Stepwise computed variation of a nanobody against a mycobacterial nitroreductase

The target is a nitroreductase from Mycobacteriaceae, and the sequence shown may be one domain of it: MAGMPQRFPDGHWGREDISPLFKPALAFASTAVGSRVIRALVPLDRRVLRATKGKYTLFGPTSMPELLLTTTGRKSGQPRLSALSYLREGERLLVLGSNFGQQHHPAWSLNLLANPEAVVAINGIEIPVTATLVTGPERDAGLARFLAYPMYQAYRTRTDRELRLFALTPR
The starting binder is a nanobody, numbered, like the target, sequentially along the chain: QVQLQESGGGLVQAGGSLRLSCAASGSISSNRVMTWYRQAPGKQREWVATMAADGKVIYASSVEGRFTLSRDNAKNTVYLQMNSLKPEDTAVYYCNLLQNGREYWGQGTQVTVSS

This is the structural model for those sequences.
């Protein structure tokens, strides 16, 4: 079998191999200072993702694919938009609540625990999803997939909290 | 780019053993993560075991203690040793490789465990 059926579109950006010219930028992004710079740019990146329904990001040629996740705010009940890196796993996507290595869980993670119905926007297409918290050995396996990336290794070392892994499945 | 070739499947009686191989070719990263999945007819695909980039192995609870995942980095190959096989282990076993945000699948190899 050459591949699995796909419910989510391929992302517009995402490189199989990073050009050597971008390695210093990736190394910087993994540092504590670099993480702060990227975090400061998140509001602008979110605007780009929202305007293009997940087709373009500020970090496009040099980063993991990103999606725009719309959750329901657990206190407000209002839509909340988050720009997230993701990994594909067959017919579902994985997202990790690393929050750049900070000690508190990201808001979207808390929102999904309260209401698992959300919307994913990738490559100009919005897809309703159900989020499932991944636990046990399956969570550890998914975490290992994220930890193949130096940025996530650095994030993990900055916090003692358990990183939550969610699987997003089309509804 | 990357191609995966599974082998080692076959027919075996309950209680028996099989060893599956997954050889990866092409541009293989040292940071790759390799995973075995299985799918029985009419069932959803089930995660079996994962080898992290650093060599740590994680198993599904249904196979822990019976299956052993190992790798040969020189050959870019992982091996799934399956012992104490049960009829419920009957499935097509698929190798998966993740690197650089991309997922690659092999063609699958059939494992049939007769009672």
């Amino acid at each position: 079998m050459a591949g699995m059926p796909q419910r989510f579109p391929d992302g517009h950006w995402g490189r199989e191999d990073i050009s050597p010219l971008f390695k210093p930028a990736l190394a910087f992004a993994s540092t504590a200072v670099g993480s702060r710079v990227i975090r400061a740019l998140v509001p602008l990146d979110r605007r780009v993702l929202r305007a293009t329904k997940g087709k373009y990001t500020l970090f496009g040629p040099t980063s993991m694919p990103e999606l725009l996740l719309t959750t329901t705010g657990r206190k407000s009940g209002q839509p909340r938009l988050s720009a997230l890196s993701y990994l594909r796993e067959g017919e579902r996507l994985l997202v990790l609540g690393s929050n750049f290595g900070q000690q508190h869980h990201p808001a979207w993670s808390l929102n999904l625990l309260a209401n698992p119905e959300a919307v994913v926007a990738i490559n100009g297409i919005e897809i309703p999803v159900t989020a499932t918290l991944v636990t046990g050995p399956e969570r550890d396996a998914g975490l290992a997939r994220f930890l193949a990336y130096p940025m996530y290794q650095a994030y993990r070392t900055r916090t003692d909290r358990e990183l939550r892994l969610f699987a997003l499945t089309p509804r | 780019q990357v191609q995966l070739q599974e082998s080692g499947g076959g027919l075996v009686q309950a209680g028996g053993s099989l060893r599956l191989s997954c050889a990866a070719s092409g541009s293989i990263s040292s940071n790759r993560v390799m995973t075995w999945y299985r799918q029985a007819p009419g069932k959803q695909r089930e995660w079996v075991a994962t080898m992290a980039a650093d060599g740590k192995v994680i198993y599904a609870s249904s196979v822990e203690g019976r299956f052993t995942l190992s790798r040969d980095n020189a050959k870019n190959t992982v091996y799934l040793q399956m012992n104490s096989l049960k009829p419920e282990d009957t499935a097509v076993y698929y190798c998966n490789l993740l690197q650089n945000g991309r997922e690659y699948w092999g063609q699958g190899t059939q494992v049939t465990v007769s009672s």
Both the structures and the effects on binding described here are computed estimates, and none has been tested by experiment.

Step 1 is Thr35Gln, in CDR1. For this variant, predicted affinity for the target falls steeply relative to the incumbent, here the starting design. Thr35 makes no steady contact with the target, and with Gln35 the model no longer places the binder reliably. The contacts do not explain the loss; the longer side chain may disturb the nanobody itself. The incumbent is unchanged.

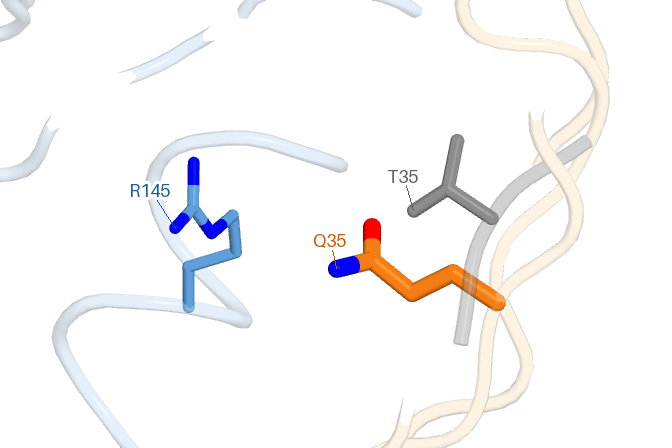
Thr35Gln, with the old side chain in gray, the new one in orange and the target's Arg145 in blue. The close-ups each come from a single predicted structure, whose polar contacts are dashed; the text goes by what most predictions agree on, which may be fewer bonds.

Step 2 is Leu98Phe, in CDR3. In this variant, recognition of the target is predicted to be better. Leu98 packs against the target's Arg145; Phe98 keeps that contact and adds the target's Leu87 and Tyr149, while the binder's Tyr37 gives up its packing on Glu89. The larger aromatic side chain probably helps by covering more of the surface. Leu98Phe is carried forward into the incumbent.

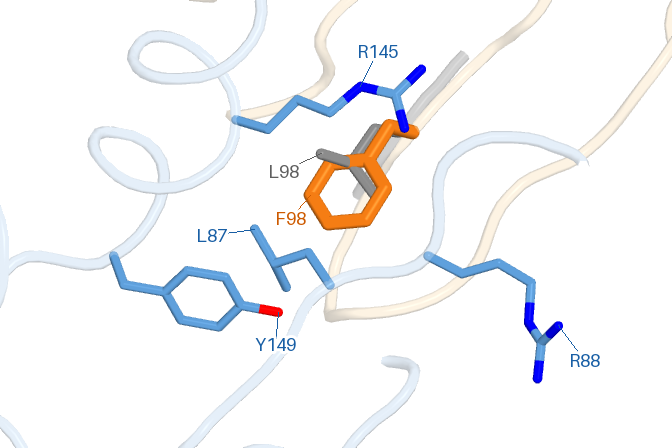
Leu98Phe, shown with the target's Leu87, Arg88, Arg145 and Tyr149.

Step 3 is Phe98Pro, at the same CDR3 position. It seems that this change, when placed in the incumbent, is unfavorable to predicted binding. Pro98 still touches the target's Arg145 but loses Leu87 and Tyr149, and the backbone hydrogen bond from the binder's Gly101 to Tyr149 goes too. Asn31 gains a hydrogen bond to the backbone of the target's Ala148, and Ile58 gains packing on Ala141, without making up the difference. The likely reason is that proline is smaller and has no aromatic ring. Phe98 stays.

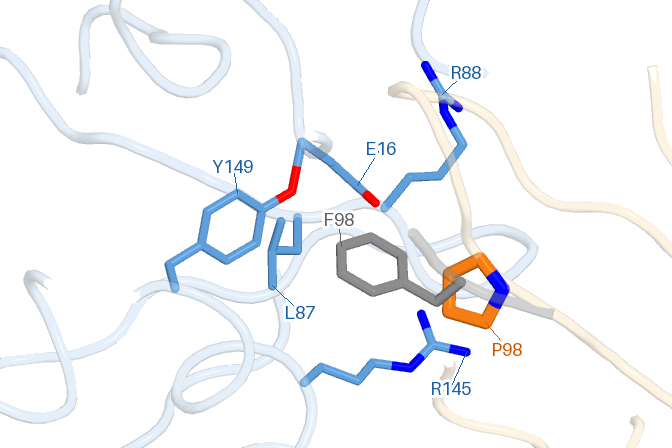
Phe98Pro, shown with the target's Glu16, Leu87, Arg88, Arg145 and Tyr149.

Step 4 is Asn100Asp/Tyr104Arg, both in CDR3. The pair pushes computed binding sharply downward. Asn100 hydrogen-bonds to the target's Asp17 and to the backbone of Glu16, and packs on both residues; Tyr104 hydrogen-bonds to Glu16. In the variant the whole pose shifts, Asp100 keeps only marginal contact with the target's Arg15 and Glu16, and Arg104 has no steady contact. A new negative charge near two target acids may contribute, but the two changes are not separated. Neither is kept.

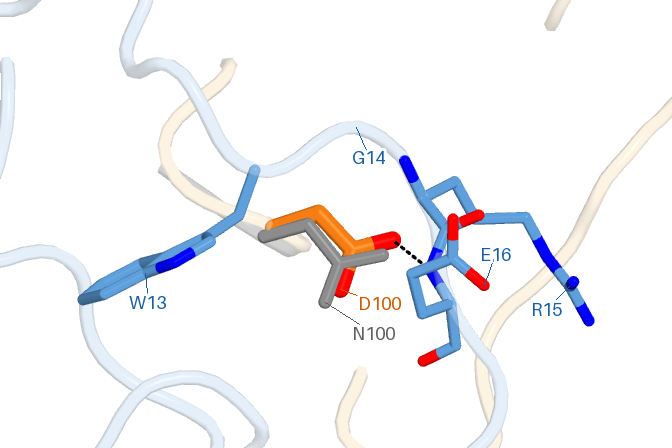
Asn100Asp, with the old binder laid onto the new pose and the target's Trp13, Gly14, Arg15 and Glu16 drawn.

Step 5 is Ala52Leu/Asn100Tyr, in CDR2 and CDR3. For this variant, predicted affinity for the target stays level with the incumbent. Residue 52 has only a marginal contact with the target's Ala144, as alanine or as leucine. Tyr100 exchanges the contacts of Asn100 for packing on the target's Asp17, Ile18 and Ala148, with backbone hydrogen bonds to Asp17 and Tyr149, and Gly101 gains one to Glu16. The polar contacts lost and the new ones gained may roughly cancel. The incumbent is unchanged.

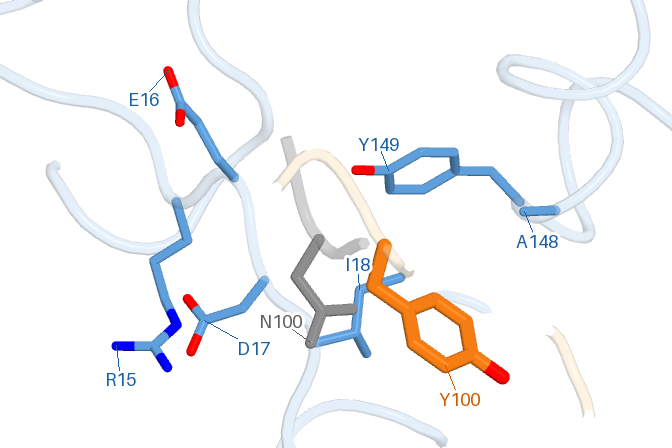
Asn100Tyr, shown with the target's Arg15, Glu16, Asp17, Ile18, Ala148 and Tyr149.

Step 6 is Ile58Tyr/Phe98Glu, in CDR2 and CDR3. In this variant, recognition of the target is predicted to be much poorer. Ile58 packs on the target's Pro137 and Asp140, and Phe98 on Leu87, Arg145 and Tyr149; the variant has no dependable pose in which to trace either site. Exchanging an aromatic side chain for a charged one beside Leu87 and Tyr149 is a plausible cause, though the pair leaves the blame undivided. The incumbent is unchanged.

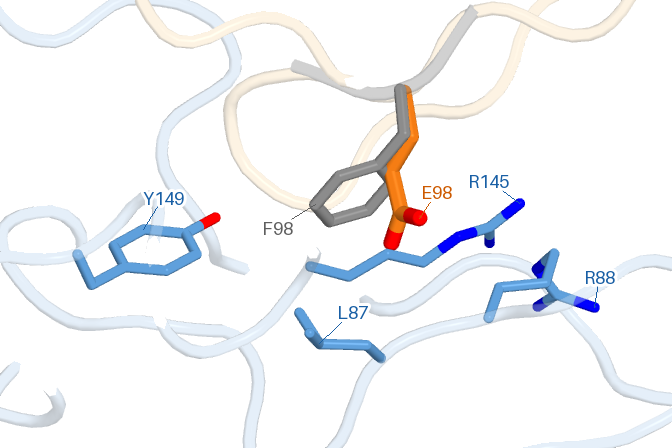
Phe98Glu, with the variant laid onto the earlier design's pose and the target's Leu87, Arg88, Arg145 and Tyr149 drawn.

Step 7 is Asn100Tyr/Arg102Val, both in CDR3. It seems that this pair, when placed in the incumbent, is favorable to predicted binding. Tyr100 now packs on the target's Glu16, Phe22, Lys23, Leu26 and Tyr149, a different set from the one it meets in step 5. Residue 102 moves from packing on Glu16, as arginine, to packing on Arg15, as valine. The tyrosine's broader contact with nonpolar and aromatic residues probably matters, but the gain belongs to the pair. Both changes join Leu98Phe in the incumbent.

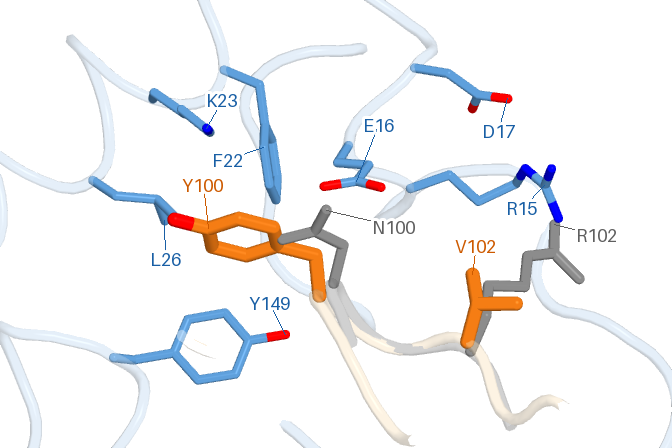
Asn100Tyr and Arg102Val, shown with the target's Arg15, Glu16, Asp17, Phe22, Lys23, Leu26 and Tyr149.

Step 8 is Glu103Arg, in CDR3. It pushes computed binding sharply downward. Glu103 forms a salt bridge with the target's Arg145, hydrogen-bonds to the backbone of Gly90, and packs on Arg88 and Glu89. With Arg103 the model finds no trustworthy placement. The likely reason is charge: a positive side chain replaces a negative one next to two target arginines. Glu103 stays.

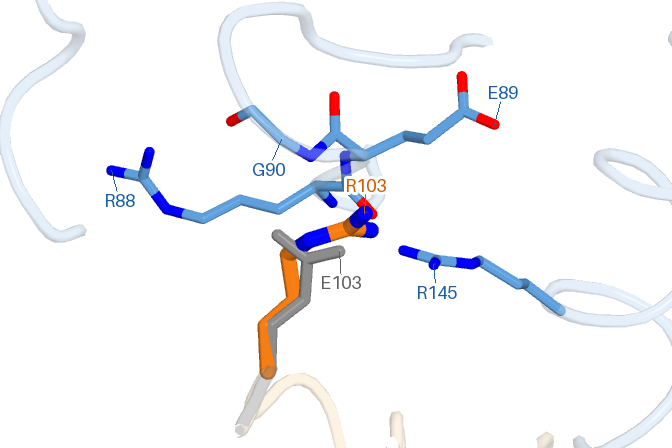
Glu103Arg, with the variant laid onto the earlier design's pose and the target's Arg88, Glu89, Gly90 and Arg145 drawn.

Step 9 is Tyr100Arg, in CDR3. For this variant, predicted affinity for the target falls relative to the incumbent. The packing of Tyr100 on the target's Glu16, Phe22, Lys23, Leu26 and Tyr149 disappears, and Arg100 packs only on Asp17. One contact with an acid apparently does not repay the loss of the aromatic ring. Tyr100 stays.

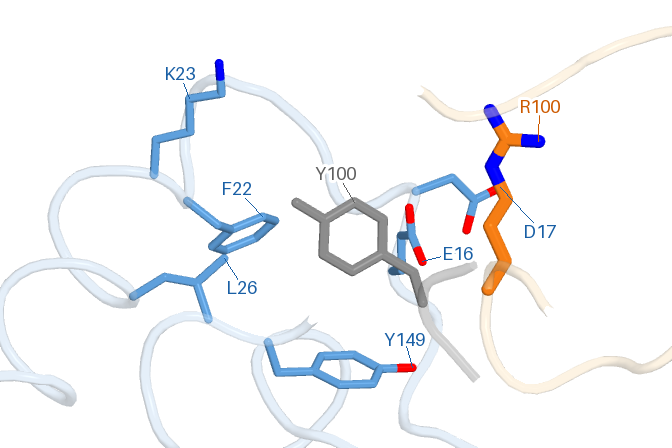
Tyr100Arg, shown with the target's Glu16, Asp17, Phe22, Lys23, Leu26 and Tyr149.

Step 10 is Glu103Tyr, in CDR3. In this variant, recognition of the target is predicted to be much poorer. The contacts at stake are those of step 8, including the salt bridge to the target's Arg145, and again no pose can be relied on. Tyrosine offers bulk and an aromatic ring but no negative charge for the arginines, which probably accounts for the drop. Glu103 stays.

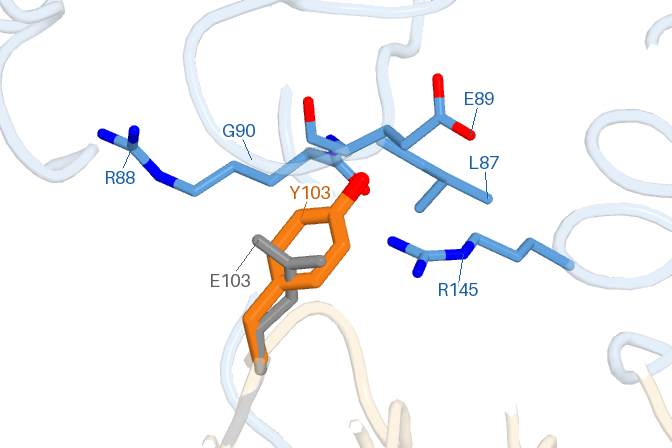
Glu103Tyr, with the variant laid onto the earlier design's pose and the target's Leu87, Arg88, Glu89, Gly90 and Arg145 drawn.

Step 11 is Ile58Gln, in CDR2. It seems that this change, when placed in the incumbent, is inconsequential for predicted binding. Gln58 keeps the packing on the target's Pro137 and Asp140 and adds Ala141. Elsewhere, Tyr37 regains packing on Glu89 and Tyr100 loses Lys23. The site apparently accepts a polar side chain of moderate size as readily as a nonpolar one. Ile58 stays in the incumbent.

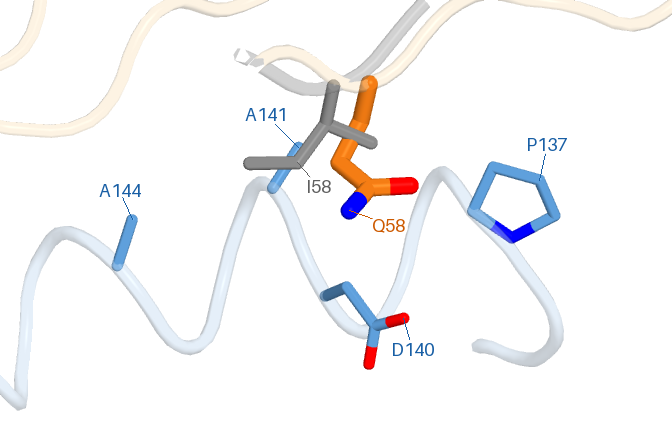
Ile58Gln, shown with the target's Pro137, Asp140, Ala141 and Ala144.

Step 12 is Ala52Ile/Glu103Gln, in CDR2 and CDR3. The pair pushes computed binding sharply downward. Ala52 has little contact to lose, whereas Glu103 holds its salt bridge and neighboring contacts; the variant's pose is too uncertain to read. Glutamine is close to glutamate in size but uncharged, so the missing charge is the likelier cause, although Ala52Ile is not tested alone. The incumbent is unchanged.

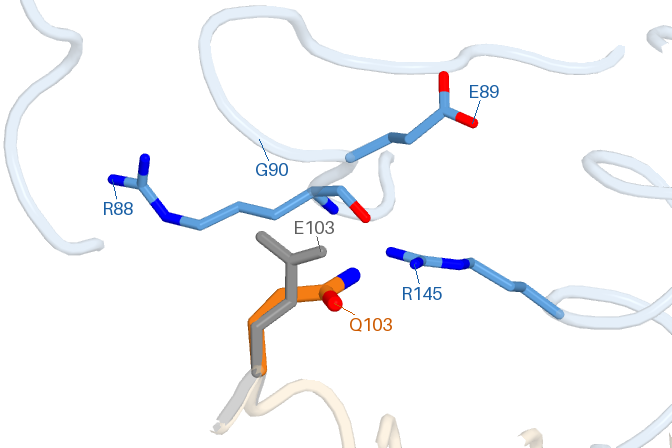
Glu103Gln, with the variant laid onto the earlier design's pose and the target's Arg88, Glu89, Gly90 and Arg145 drawn.

Step 13 is Tyr100Phe, in CDR3. For this variant, predicted affinity for the target stays level with the incumbent. Phe100 retains packing on the target's Glu16 and Tyr149 but loses Phe22, Lys23 and Leu26. The two side chains differ only by a hydroxyl, which therefore seems dispensable. Tyr100 stays.

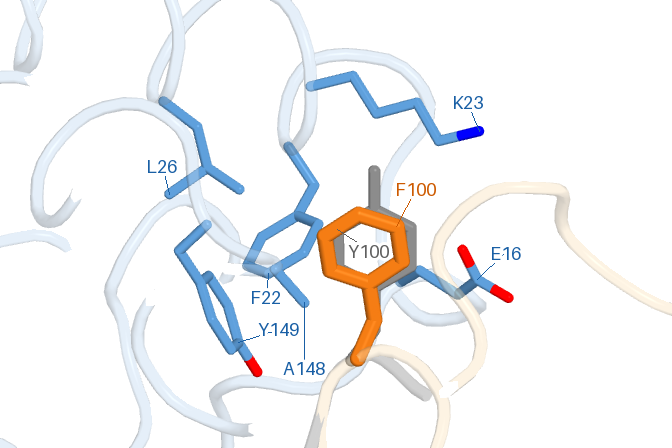
Tyr100Phe, shown with the target's Glu16, Phe22, Lys23, Leu26, Ala148 and Tyr149.

Step 14 is Asn96Tyr, at the start of CDR3. In this variant, recognition of the target is predicted to be much poorer. Asn96 hydrogen-bonds to the target's Arg145. Tyr96 keeps that bond, packs on Arg145 and adds a hydrogen bond to the backbone of Arg88, yet the pose shifts: Val33 loses Arg145 and Ala144 for Ala148, Tyr37 loses its hydrogen bond to Glu89, and Trp47 and Ala52 pick up new packing. The larger side chain probably forces the binder out of its better placement. Asn96 stays.

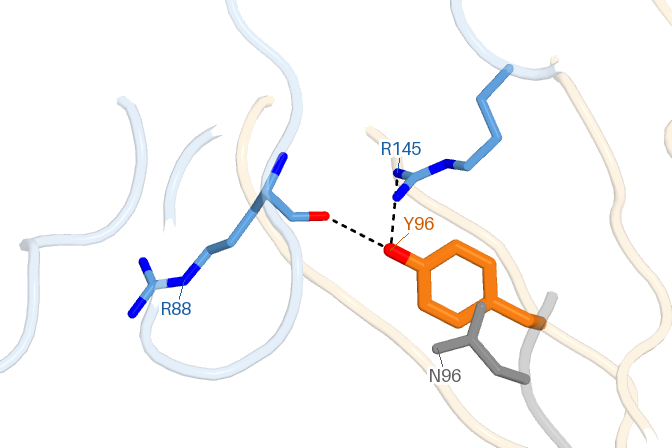
Asn96Tyr, shown with the target's Arg88 and Arg145.

Step 15 is Val33Tyr/Ile58Gln, in CDR1 and CDR2. It seems that this pair, when placed in the incumbent, is strongly unfavorable to predicted binding. Val33 packs on the target's Ala144 and Arg145, and Ile58 on Pro137 and Asp140; the variant yields no pose firm enough to compare. Since Ile58Gln alone is neutral in step 11, suspicion falls on Val33Tyr, perhaps because tyrosine is too large there. The incumbent is unchanged.

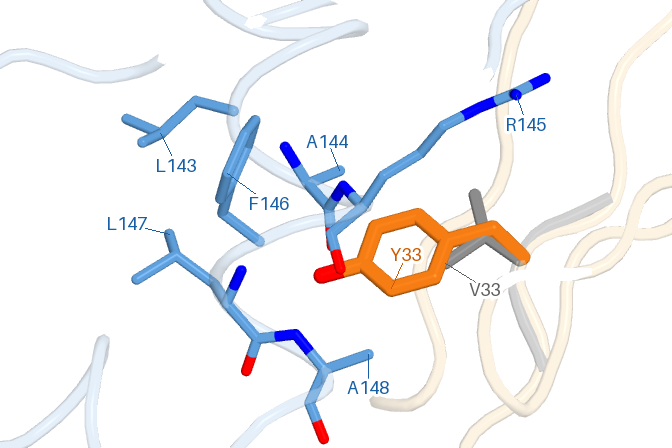
Val33Tyr, with the variant laid onto the earlier design's pose and the target's Leu143, Ala144, Arg145, Phe146, Leu147 and Ala148 drawn.

The best design overall is therefore the incumbent from step 7, the starting nanobody with Leu98Phe/Asn100Tyr/Arg102Val. It is predicted to bind far better than the start, with a confidently modeled interface: QVQLQESGGGLVQAGGSLRLSCAASGSISSNRVMTWYRQAPGKQREWVATMAADGKVIYASSVEGRFTLSRDNAKNTVYLQMNSLKPEDTAVYYCNLFQYGVEYWGQGTQVTVSS

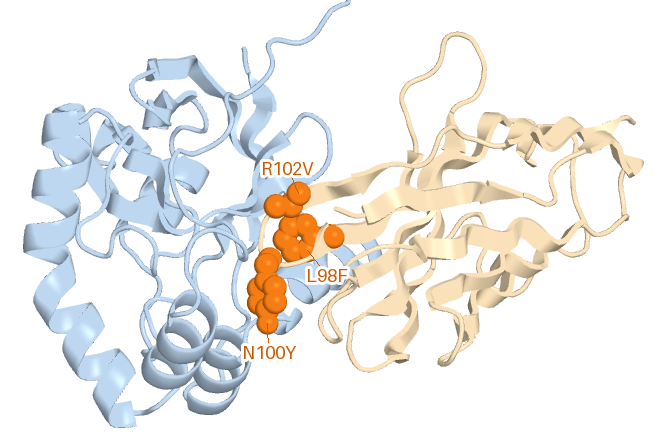
The whole final complex, with the target in pale blue, the binder in pale orange and the side chains that differ from the start as orange spheres.

Taken together, the predictions favor a binder whose CDR3 carries most of the interface. Position 103 needs a glutamate facing the target's Arg88 and Arg145: arginine and tyrosine each fail there alone, and glutamine fails alongside a second change. Position 98 favors phenylalanine over leucine or proline, against Leu87, Arg145 and Tyr149. Position 100 favors an aromatic ring, tyrosine or phenylalanine, near Glu16 and Tyr149, and disfavors arginine. Tyrosine's advantage over asparagine appears only together with Arg102Val, so the value of valine at 102 remains open.

Around that core, the predictions favor keeping Asn96, which reaches Arg145 without displacing the binder, and Thr35, for reasons the contacts do not show. Val33 is best left small, though tyrosine there is tested only in a pair. Position 58 tolerates isoleucine or glutamine over Pro137 and Asp140. Tyr37, Trp47 and Thr50 also touch the target but are never varied, so their importance is unknown. The main things to avoid are losing the negative charge at 103, giving up the aromatic rings at 98 and 100, and adding bulk at 96.